Side-chain edits in a minibinder against a bacterial heme NO-binding domain

The starting design is a helical minibinder of 76 residues that lies against its target, a bacterial heme NO-binding domain-containing protein, mainly through its second and third helices. Every structure and outcome described here is computed, and none comes from a binding experiment.

Target sequence: MKGVIFNLLEEVVVDSYGDQTWDDLLDAAHSDGVYTSLGSYDDRDMTRLVSAAGAALELPDDEVLRWFGRHAIPHMVKRWPDYFTAHEHTIPFLRSLNDVIHPEVRKLYTGAYCPHFEFTSPADGSLLIGYRSPRRLCGLAHGFILGSGDHYGEALTVEHVECMHHGSSRCLVAVAAA

Starting design: ADRFDFRRFFRRFHRLFRSFRRHPRRGTGRDRRGRKRDFRRWFRERVDRFLAAYFGGVDLEPLLFAYVFSFFFFEA

Backbone model:
Amino acid sequence: MKGVIFNLLEEVVVDSYGDQTWDDLLDAAHSDGVYTSLGSYDDRDMTRLVSAAGAALELPDDEVLRWFGRHAIPHMVKRWPDYFTAHEHTIPFLRSLNDVIHPEVRKLYTGAYCPHFEFTSPADGSLLIGYRSPRRLCGLAHGFILGSGDHYGEALTVEHVECMHHGSSRCLVAVAAA
Amino acid sequence: ADRFDFRRFFRRFHRLFRSFRRHPRRGTGRDRRGRKRDFRRWFRERVDRFLAAYFGGVDLEPLLFAYVFSFFFFEA
């Protein structure tokens, strides 16, 4: 897992609960907290930090991940504003993300493996998002969608139609304006 | 121009980081945690800036956005 994810988690925790809380989570996770953006770190560091945050917030790990994904959006907007200001609404933003990812991922990967969404646009204006979640951290995607809605001032409903935790070959999420 | 010596750079920073951990400052535990936090953030910034310069011609910000986004959905 790249260190930029841990640094984003630090920003979310510090913004919501302060520096002392982040230091306490690092101690509980047995982490020195040294995460460089492009550095690779053991996924178990994230598992321990999420579990420690879950204990502090009295939330299951999946709900901590959803909380993290949701509250990460303001920090992403601050760091990378142009990707968000290119759109006025959440669903057009989400729909555009395949085109954003593809050029940049090719610069890092020397292969044909690019992350890709399967988008379906029903006539009612909703969005169906098909994707694979190899680490089964589906709360992150759910949180990201809700946080994107918060950014654009739009209440969204998010329904997990198919879930890899339940033996499906993919995740399928339905997103609609509330 | 000569490329920056990557091994010397990381050896320098590694020694500074280890020295900080082996020679704790006098003061309260809050002061020590605060200094450790400041050093941790400073070290991250220095390494990230070095790698951006070392890989020249690669804008890291679009790359980091694509990675973070991909992580939230694909955990790549």

Binder helix 2 presents Arg33, Arg37, Arg40, Arg41 and Arg44 to an acidic target surface formed by Glu10, Asp19, Asp23, Asp24 and Asp27. Helix 3, rich in phenylalanine, sits among hydrophobic target residues including Ile5, Met76, Trp80, Leu97, Leu140 and Phe144. Each step edits the reference, meaning the best design so far, and is compared with it.

Step 1 combines p.Phe17His, p.Phe43Tyr, p.Leu51Lys and p.Glu75Asp. Binder Phe17 grazes target Asp32 and Val34, Phe43 rests on target Val34 and Thr36, Leu51 meets target Leu38, and Glu75 hydrogen-bonds to target Ser133 and the backbone from Arg135 to Leu137. The ranking hardly moves, and the edits are dropped. His17 has no steady contact, Tyr43 and Lys51 keep the same partners, and Asp75 adds a salt bridge to target Arg135. Lost packing against target Phe117 and Tyr131 may offset that gain.

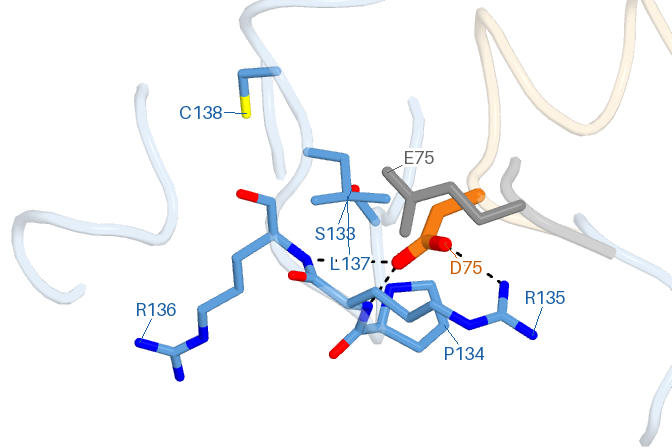
The p.Glu75Asp edit near target Ser133 and Arg135, with the old side chain gray, the new one orange and target residues blue. Only one of the repeated predictions is pictured each time, with dashes for its possible hydrogen bonds; a bond that most other predictions lack is treated as absent in the text.

Step 2 pairs p.Phe69Ile with p.Glu75His. Binder Phe69 contacts target Leu97, Ile101, Phe117 and Phe144, while Glu75 bonds to the target loop around Arg135. This design ranks better and becomes the reference. Ile69 keeps the same partners, whereas His75 only brushes target Leu137. The glutamate's hydrogen bonds thus seem dispensable, and isoleucine may fit more easily, although neither edit is isolated.

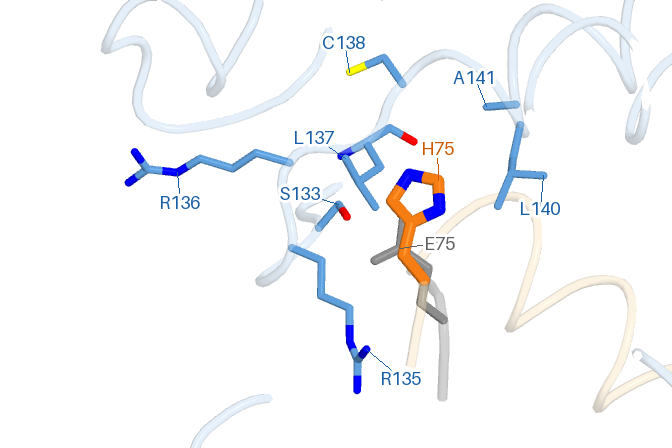
The p.Glu75His edit beside target Ser133, Arg135 and Leu137.

Step 3 makes p.Arg30Tyr, p.Arg40Tyr, p.Val68Trp and p.Ile69Met. Binder Arg30 has no stable partner, Arg40 pairs with target Asp23, Val68 lies against target Val4, Ile5, Met76 and Trp80, and Ile69 sits by target Leu97 and Phe144. The result ranks far worse. No reliable bound arrangement emerges, so crowding by the bulky tryptophan and loss of the salt bridge are only possible causes.

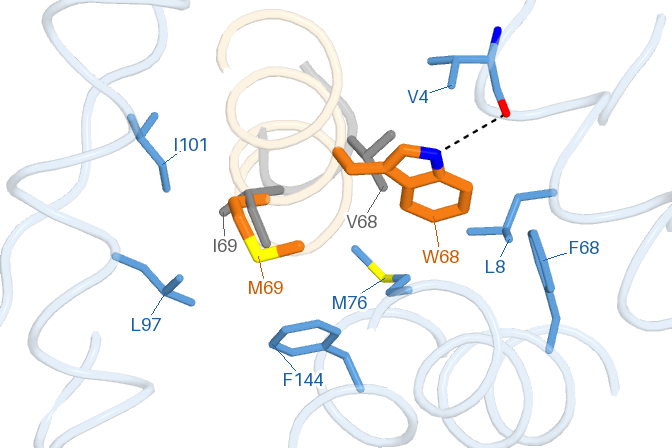
The p.Val68Trp and p.Ile69Met edits among target Val4, Met76, Leu97 and Phe144.

Step 4 introduces p.Glu61Asp and p.Phe73Gln. Binder Glu61 forms a salt bridge with target Arg79 and hydrogen-bonds to target Trp80, and Phe73 nestles among target Phe117, Tyr131, Ala141, Phe144 and Ile145. Predicted binding is weaker. Asp61 keeps target Trp80 but loses the bridge, and Gln73 touches only target His116 and Phe117. A polar amide probably suits this hydrophobic pocket poorly.

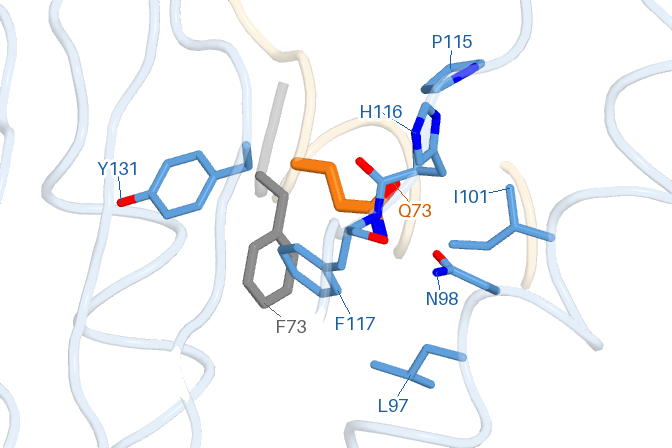
The p.Phe73Gln edit with target His116, Phe117 and Tyr131.

Step 5 applies p.Phe71Leu and p.Phe74Asp. Binder Phe71 touches target Met1, Ile5 and Leu140, and Phe74 touches target Pro115, His116, Phe117 and Tyr131. The design ranks about level with the reference, which stays. Leu71 loses target Leu140, while Asp74 turns to hydrogen-bond with target Ser133 and pair with target Arg135. These polar contacts may compensate for the lost packing.

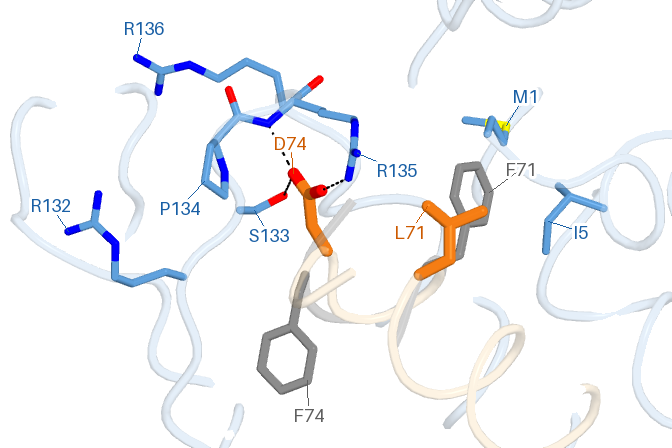
The p.Phe74Asp and p.Phe71Leu edits with target Met1, Ile5, Ser133 and Arg135.

Step 6 brings together p.Phe17Tyr, p.Arg44Ile, p.Asp48Leu and p.Phe71Pro. Binder Phe17 leans on target Val34, Arg44 bonds to target Asn7 and Glu10, Asp48 hydrogen-bonds to target Ser37, and Phe71 meets target Met1, Ile5 and Leu140. Predicted binding is far weaker, and the binder cannot be placed with confidence. Plausibly, the aliphatic side chains cannot replace the polar bonds of helix 2, and proline disturbs helix 3.

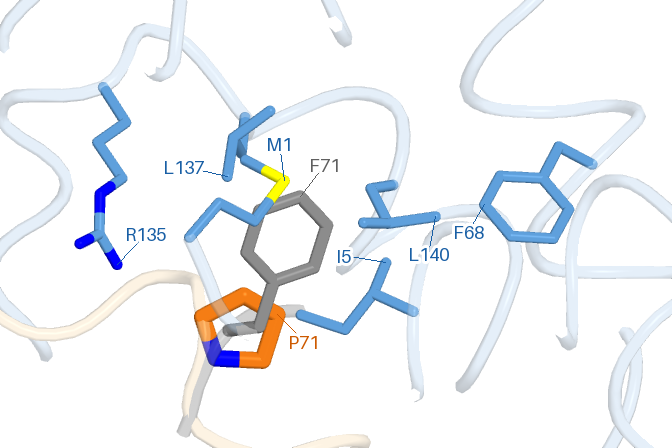
The p.Phe71Pro edit near target Met1, Ile5 and Leu140.

Step 7 consists of p.Arg33His and p.Glu61Met. Binder Arg33 bridges to target Asp24 and Asp27 and bonds to the backbone of target Asp23, while Glu61 engages target Arg79 and Trp80. The variant ranks worse. His33 retains only a hydrogen bond to target Asp27, and Met61 stays against target Trp80. Both positions lose their salt bridges, which likely accounts for the decline.

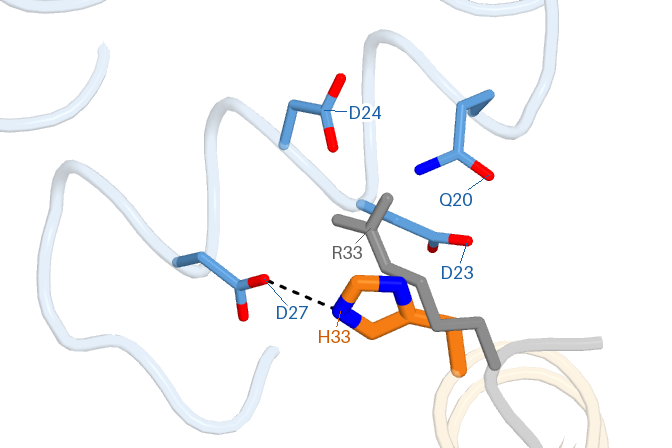
The p.Arg33His edit facing target Asp23, Asp24 and Asp27.

Step 8 makes p.Glu61Gln and p.Ala76Gly. Binder Glu61 again starts against target Arg79 and Trp80, and the terminal Ala76 has no lasting contact. Predicted binding is essentially unchanged, and neither edit is kept. Gln61 hydrogen-bonds to target Trp80 without the salt bridge, and Gly76 skims target Tyr109. The charge at binder position 61 therefore appears to matter little, which points toward the accompanying edits in steps 4 and 7.

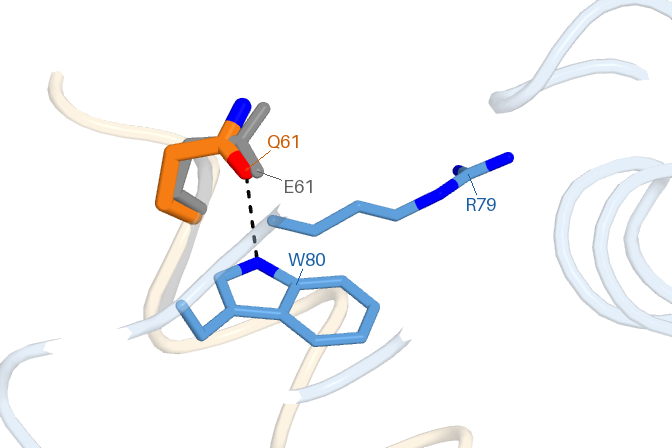
The p.Glu61Gln edit beside target Arg79 and Trp80.

Step 9 combines p.Arg44Ile, p.Phe71Leu, p.Phe72Asp and p.Phe73Ala. Binder Arg44 holds target Asn7 and Glu10. Binder Phe72 sits among target Leu8, Phe68, Ala72, Leu140 and Phe144, flanked by Phe71 on target Ile5 and Phe73 on target Phe117. The design ranks worse. Its pose shifts, with Ile44 on target Val34 and Tyr35, Leu71 reaching target Phe144, Asp72 paired with target Arg135, and Ala73 by target His116. The charged aspartate probably avoids the hydrophobic pocket, though any of the edits could contribute.

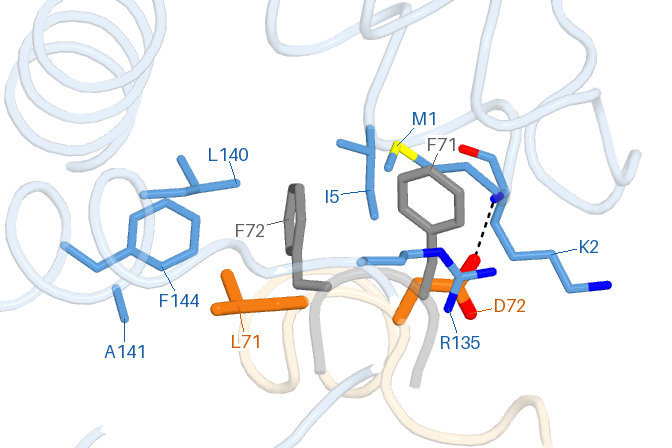
The p.Phe72Asp and p.Phe71Leu edits near target Met1, Arg135 and Phe144, with the old binder laid onto the new pose.

Step 10 joins p.Arg41Leu and p.Arg44Met. Both binder arginines pair with target Glu10, while Arg41 also reaches target Asp19 and Arg44 target Asn7. Weaker predicted binding follows. The binder moves, placing Leu41 on target Val34 and Tyr35 and Met44 on target Thr36, and binder Arg33 loses its bridge to target Asp24. The arginines seem to help hold helix 2 in register with the acidic surface.

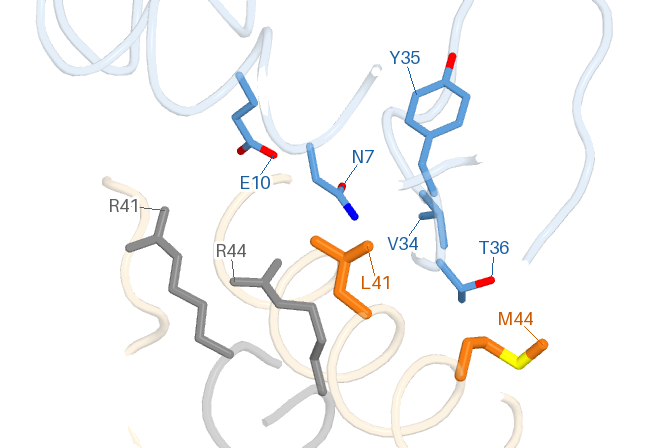
The p.Arg41Leu and p.Arg44Met edits near target Asn7, Glu10 and Tyr35, with the old binder overlaid on the new pose.

Step 11 pairs p.Arg41Leu with p.Phe74Glu. Binder Arg41 bridges target Glu10 and Asp19, and Phe74 lies by target Pro115, Phe117 and Tyr131. This combination ranks worse. Leu41 scarcely reaches target Glu10, and Glu74 forms a salt bridge with target Arg135. Since step 5 tolerates an acid at binder position 74, losing the arginine is the likelier cause.

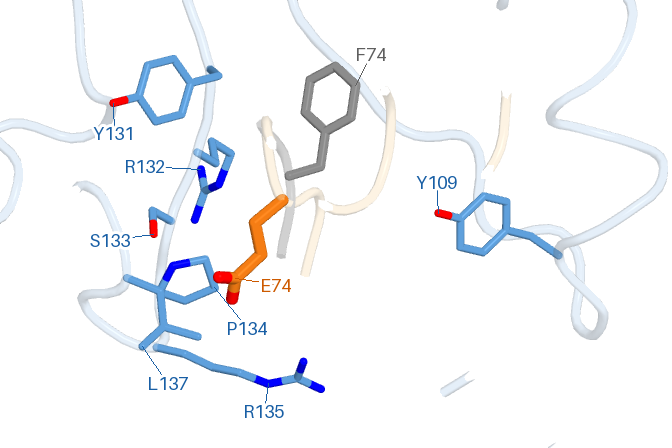
The p.Phe74Glu edit with target Tyr131, Ser133 and Arg135.

Step 12 introduces p.Pro62Arg and p.Phe73Leu. Binder Pro62 lightly touches target Tyr83 and Glu104, and Phe73 occupies the pocket lined by target Phe117, Tyr131 and Phe144. Predicted binding is stronger, and both edits enter the reference. Arg62 rests against target Glu104 and Leu73 against target Phe144, while binder Phe55 gains contact with target Leu38. Removing proline may steady helix 3, and leucine preserves hydrophobic character, but their shares cannot be separated.

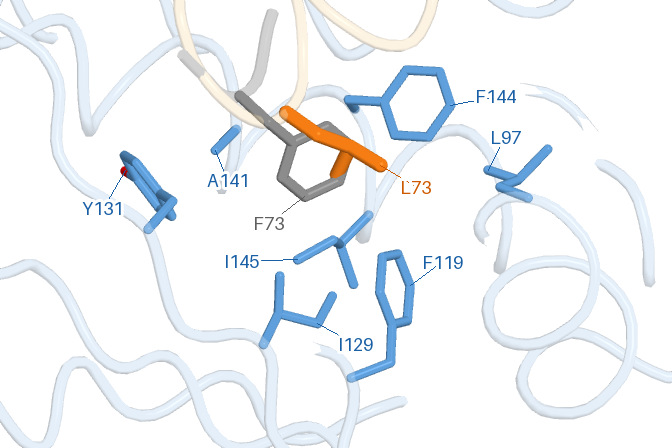
The p.Phe73Leu edit among target Tyr131, Ala141, Phe144 and Ile145.

Step 13 applies p.Phe72Glu and p.Phe74Asp. Binder Phe72 is surrounded by target residues including Leu8, Phe68, Met76 and Phe144, and Phe74 now contacts target Ile101, Phe117, Phe119, Ile129 and Tyr131. The edited design ranks worse. In a shifted pose, both acids pair with target Arg135, and binder Tyr67 loses its hydrogen bond to target Lys2. As in step 9, the cost of burying a charge probably drives binder residue 72 from its pocket.

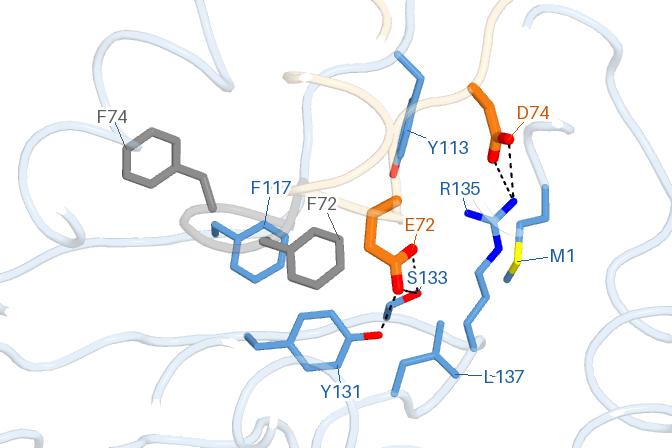
The p.Phe72Glu and p.Phe74Asp edits near target Tyr113, Tyr131 and Arg135, with the old binder superposed on the new pose.

Step 14 makes p.Val68Ala and p.Phe74Asp. Binder Val68 touches target Val4, Leu8, Met76 and Trp80, and Phe74 lies on the target strands bearing Phe117 and Tyr131. The ranking is about the same, so the reference stands. Ala68 keeps only target Trp80, while Asp74 hydrogen-bonds to target Tyr113 and the backbone of target His116 and Phe117. A smaller side chain seems tolerable at binder position 68, although the new bonds could mask a cost.

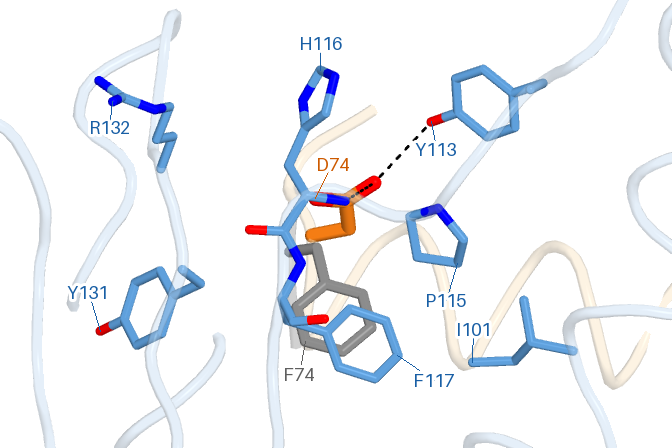
The p.Phe74Asp edit beside target Tyr113, His116 and Phe117.

Step 15 combines p.Phe43Tyr, p.Leu51His, p.Asp59Tyr and p.Phe74Asp. Binder Phe43 rests on target Val34 and Thr36, Leu51 on target Leu38, and Phe74 on the same target strands, while Asp59 has no regular partner. The design ranks better and replaces the reference. Tyr43 and His51 keep the same partners, Asp74 touches only target Pro115, and Tyr59 lies against target Glu104 and hydrogen-bonds to it. That new contact, with the removal of a negative charge near the glutamate, is a plausible but unisolated source of the gain.

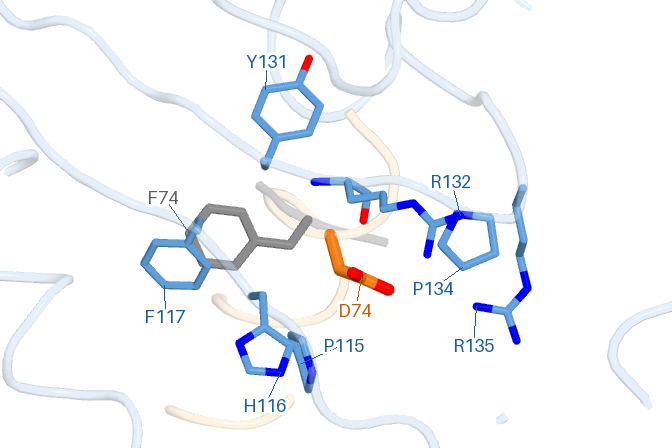
The p.Phe74Asp edit with target Pro115, Phe117 and Tyr131.

Step 16 consists of p.Arg44Ile and p.Phe71Pro. Binder Arg44 engages target Asn7, Glu10 and Tyr35, and Phe71 contacts target Met1, Ile5 and Leu140 while its backbone bonds to target Tyr109. Binding is predicted to be weaker. Ile44 settles on target Val34 and Tyr35 without polar bonds, and Pro71 touches only target Leu137 and Leu140. Lost charge pairing and a strained helix are both likely contributors.

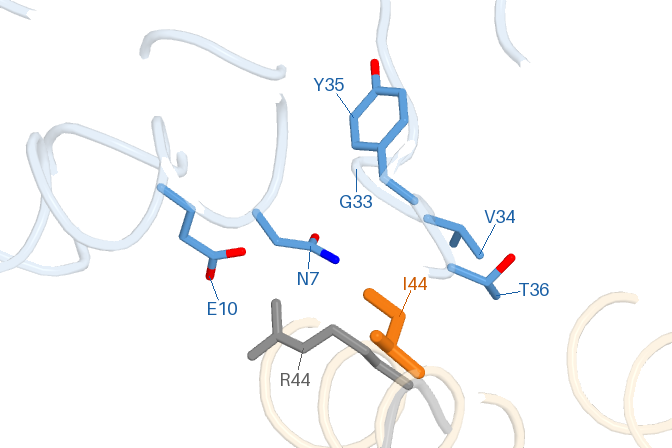
The p.Arg44Ile edit near target Asn7, Glu10, Val34 and Tyr35.

Step 17 introduces p.Tyr59Arg, p.Tyr67Met, p.Phe72His and p.Ala76Ser. Binder Tyr59 bonds to target Glu104, and Tyr67 bonds to the backbone of target Lys2 amid target Val4, Ile5, Val105, Leu108 and Tyr109. Binder Phe72 fills its hydrophobic pocket, and Ala76 grazes target Ser133. The variant ranks worse. Arg59 has no steady partner, Met67 retains only target Lys2, His72 just reaches target Ala141 and Phe144, and Ser76 brushes target Tyr113. The loss of aromatic packing probably explains the result.

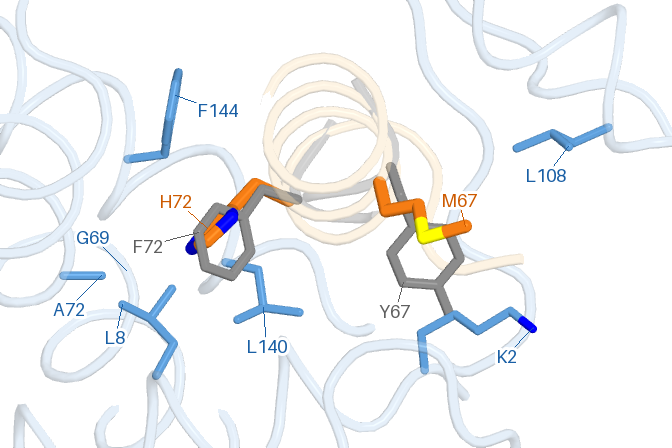
The p.Phe72His and p.Tyr67Met edits with target Lys2, Leu108, Leu140 and Phe144.

The best design overall is that of step 15, which carries p.Phe43Tyr, p.Leu51His, p.Asp59Tyr, p.Pro62Arg, p.Phe69Ile, p.Phe73Leu, p.Phe74Asp and p.Glu75His. It ranks far better than the starting design, and its interface is predicted with confidence.

Final design: ADRFDFRRFFRRFHRLFRSFRRHPRRGTGRDRRGRKRDFRRWYRERVDRFHAAYFGGVYLERLLFAYVISFFLDHA

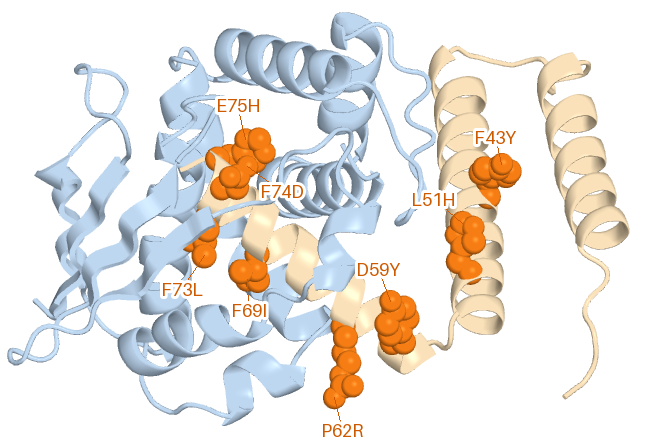
The whole final complex, with the target pale blue, the binder pale orange and side chains that differ from the start as orange spheres.

Against this target, the predictions favor a positively charged helix 2 and a largely hydrophobic face on helix 3. They prefer arginine at binder positions 33, 41 and 44, with Arg37 and Arg40 also meeting the acidic surface, although Arg41 has no steady contact in the final model. On helix 3 they favor Phe72 in the pocket by target Phe68 and Phe144, supported by binder Phe65, Tyr67 and Phe71. A small hydrophobic residue suits binder position 68, aliphatic ones suffice at 69 and 73, and tyrosine at 59 reaches target Glu104. Binder positions 61, 74 and 75 are more permissive.

The predictions disfavor charged or polar residues at binder position 72, glutamine or alanine at 73, tryptophan at 68, proline at 71, and hydrophobic replacements for the interface arginines. Because every step changes several residues, these preferences are inferences. Taken together, they favor keeping the hydrophobic pockets filled over trading that packing for a salt bridge to target Arg135.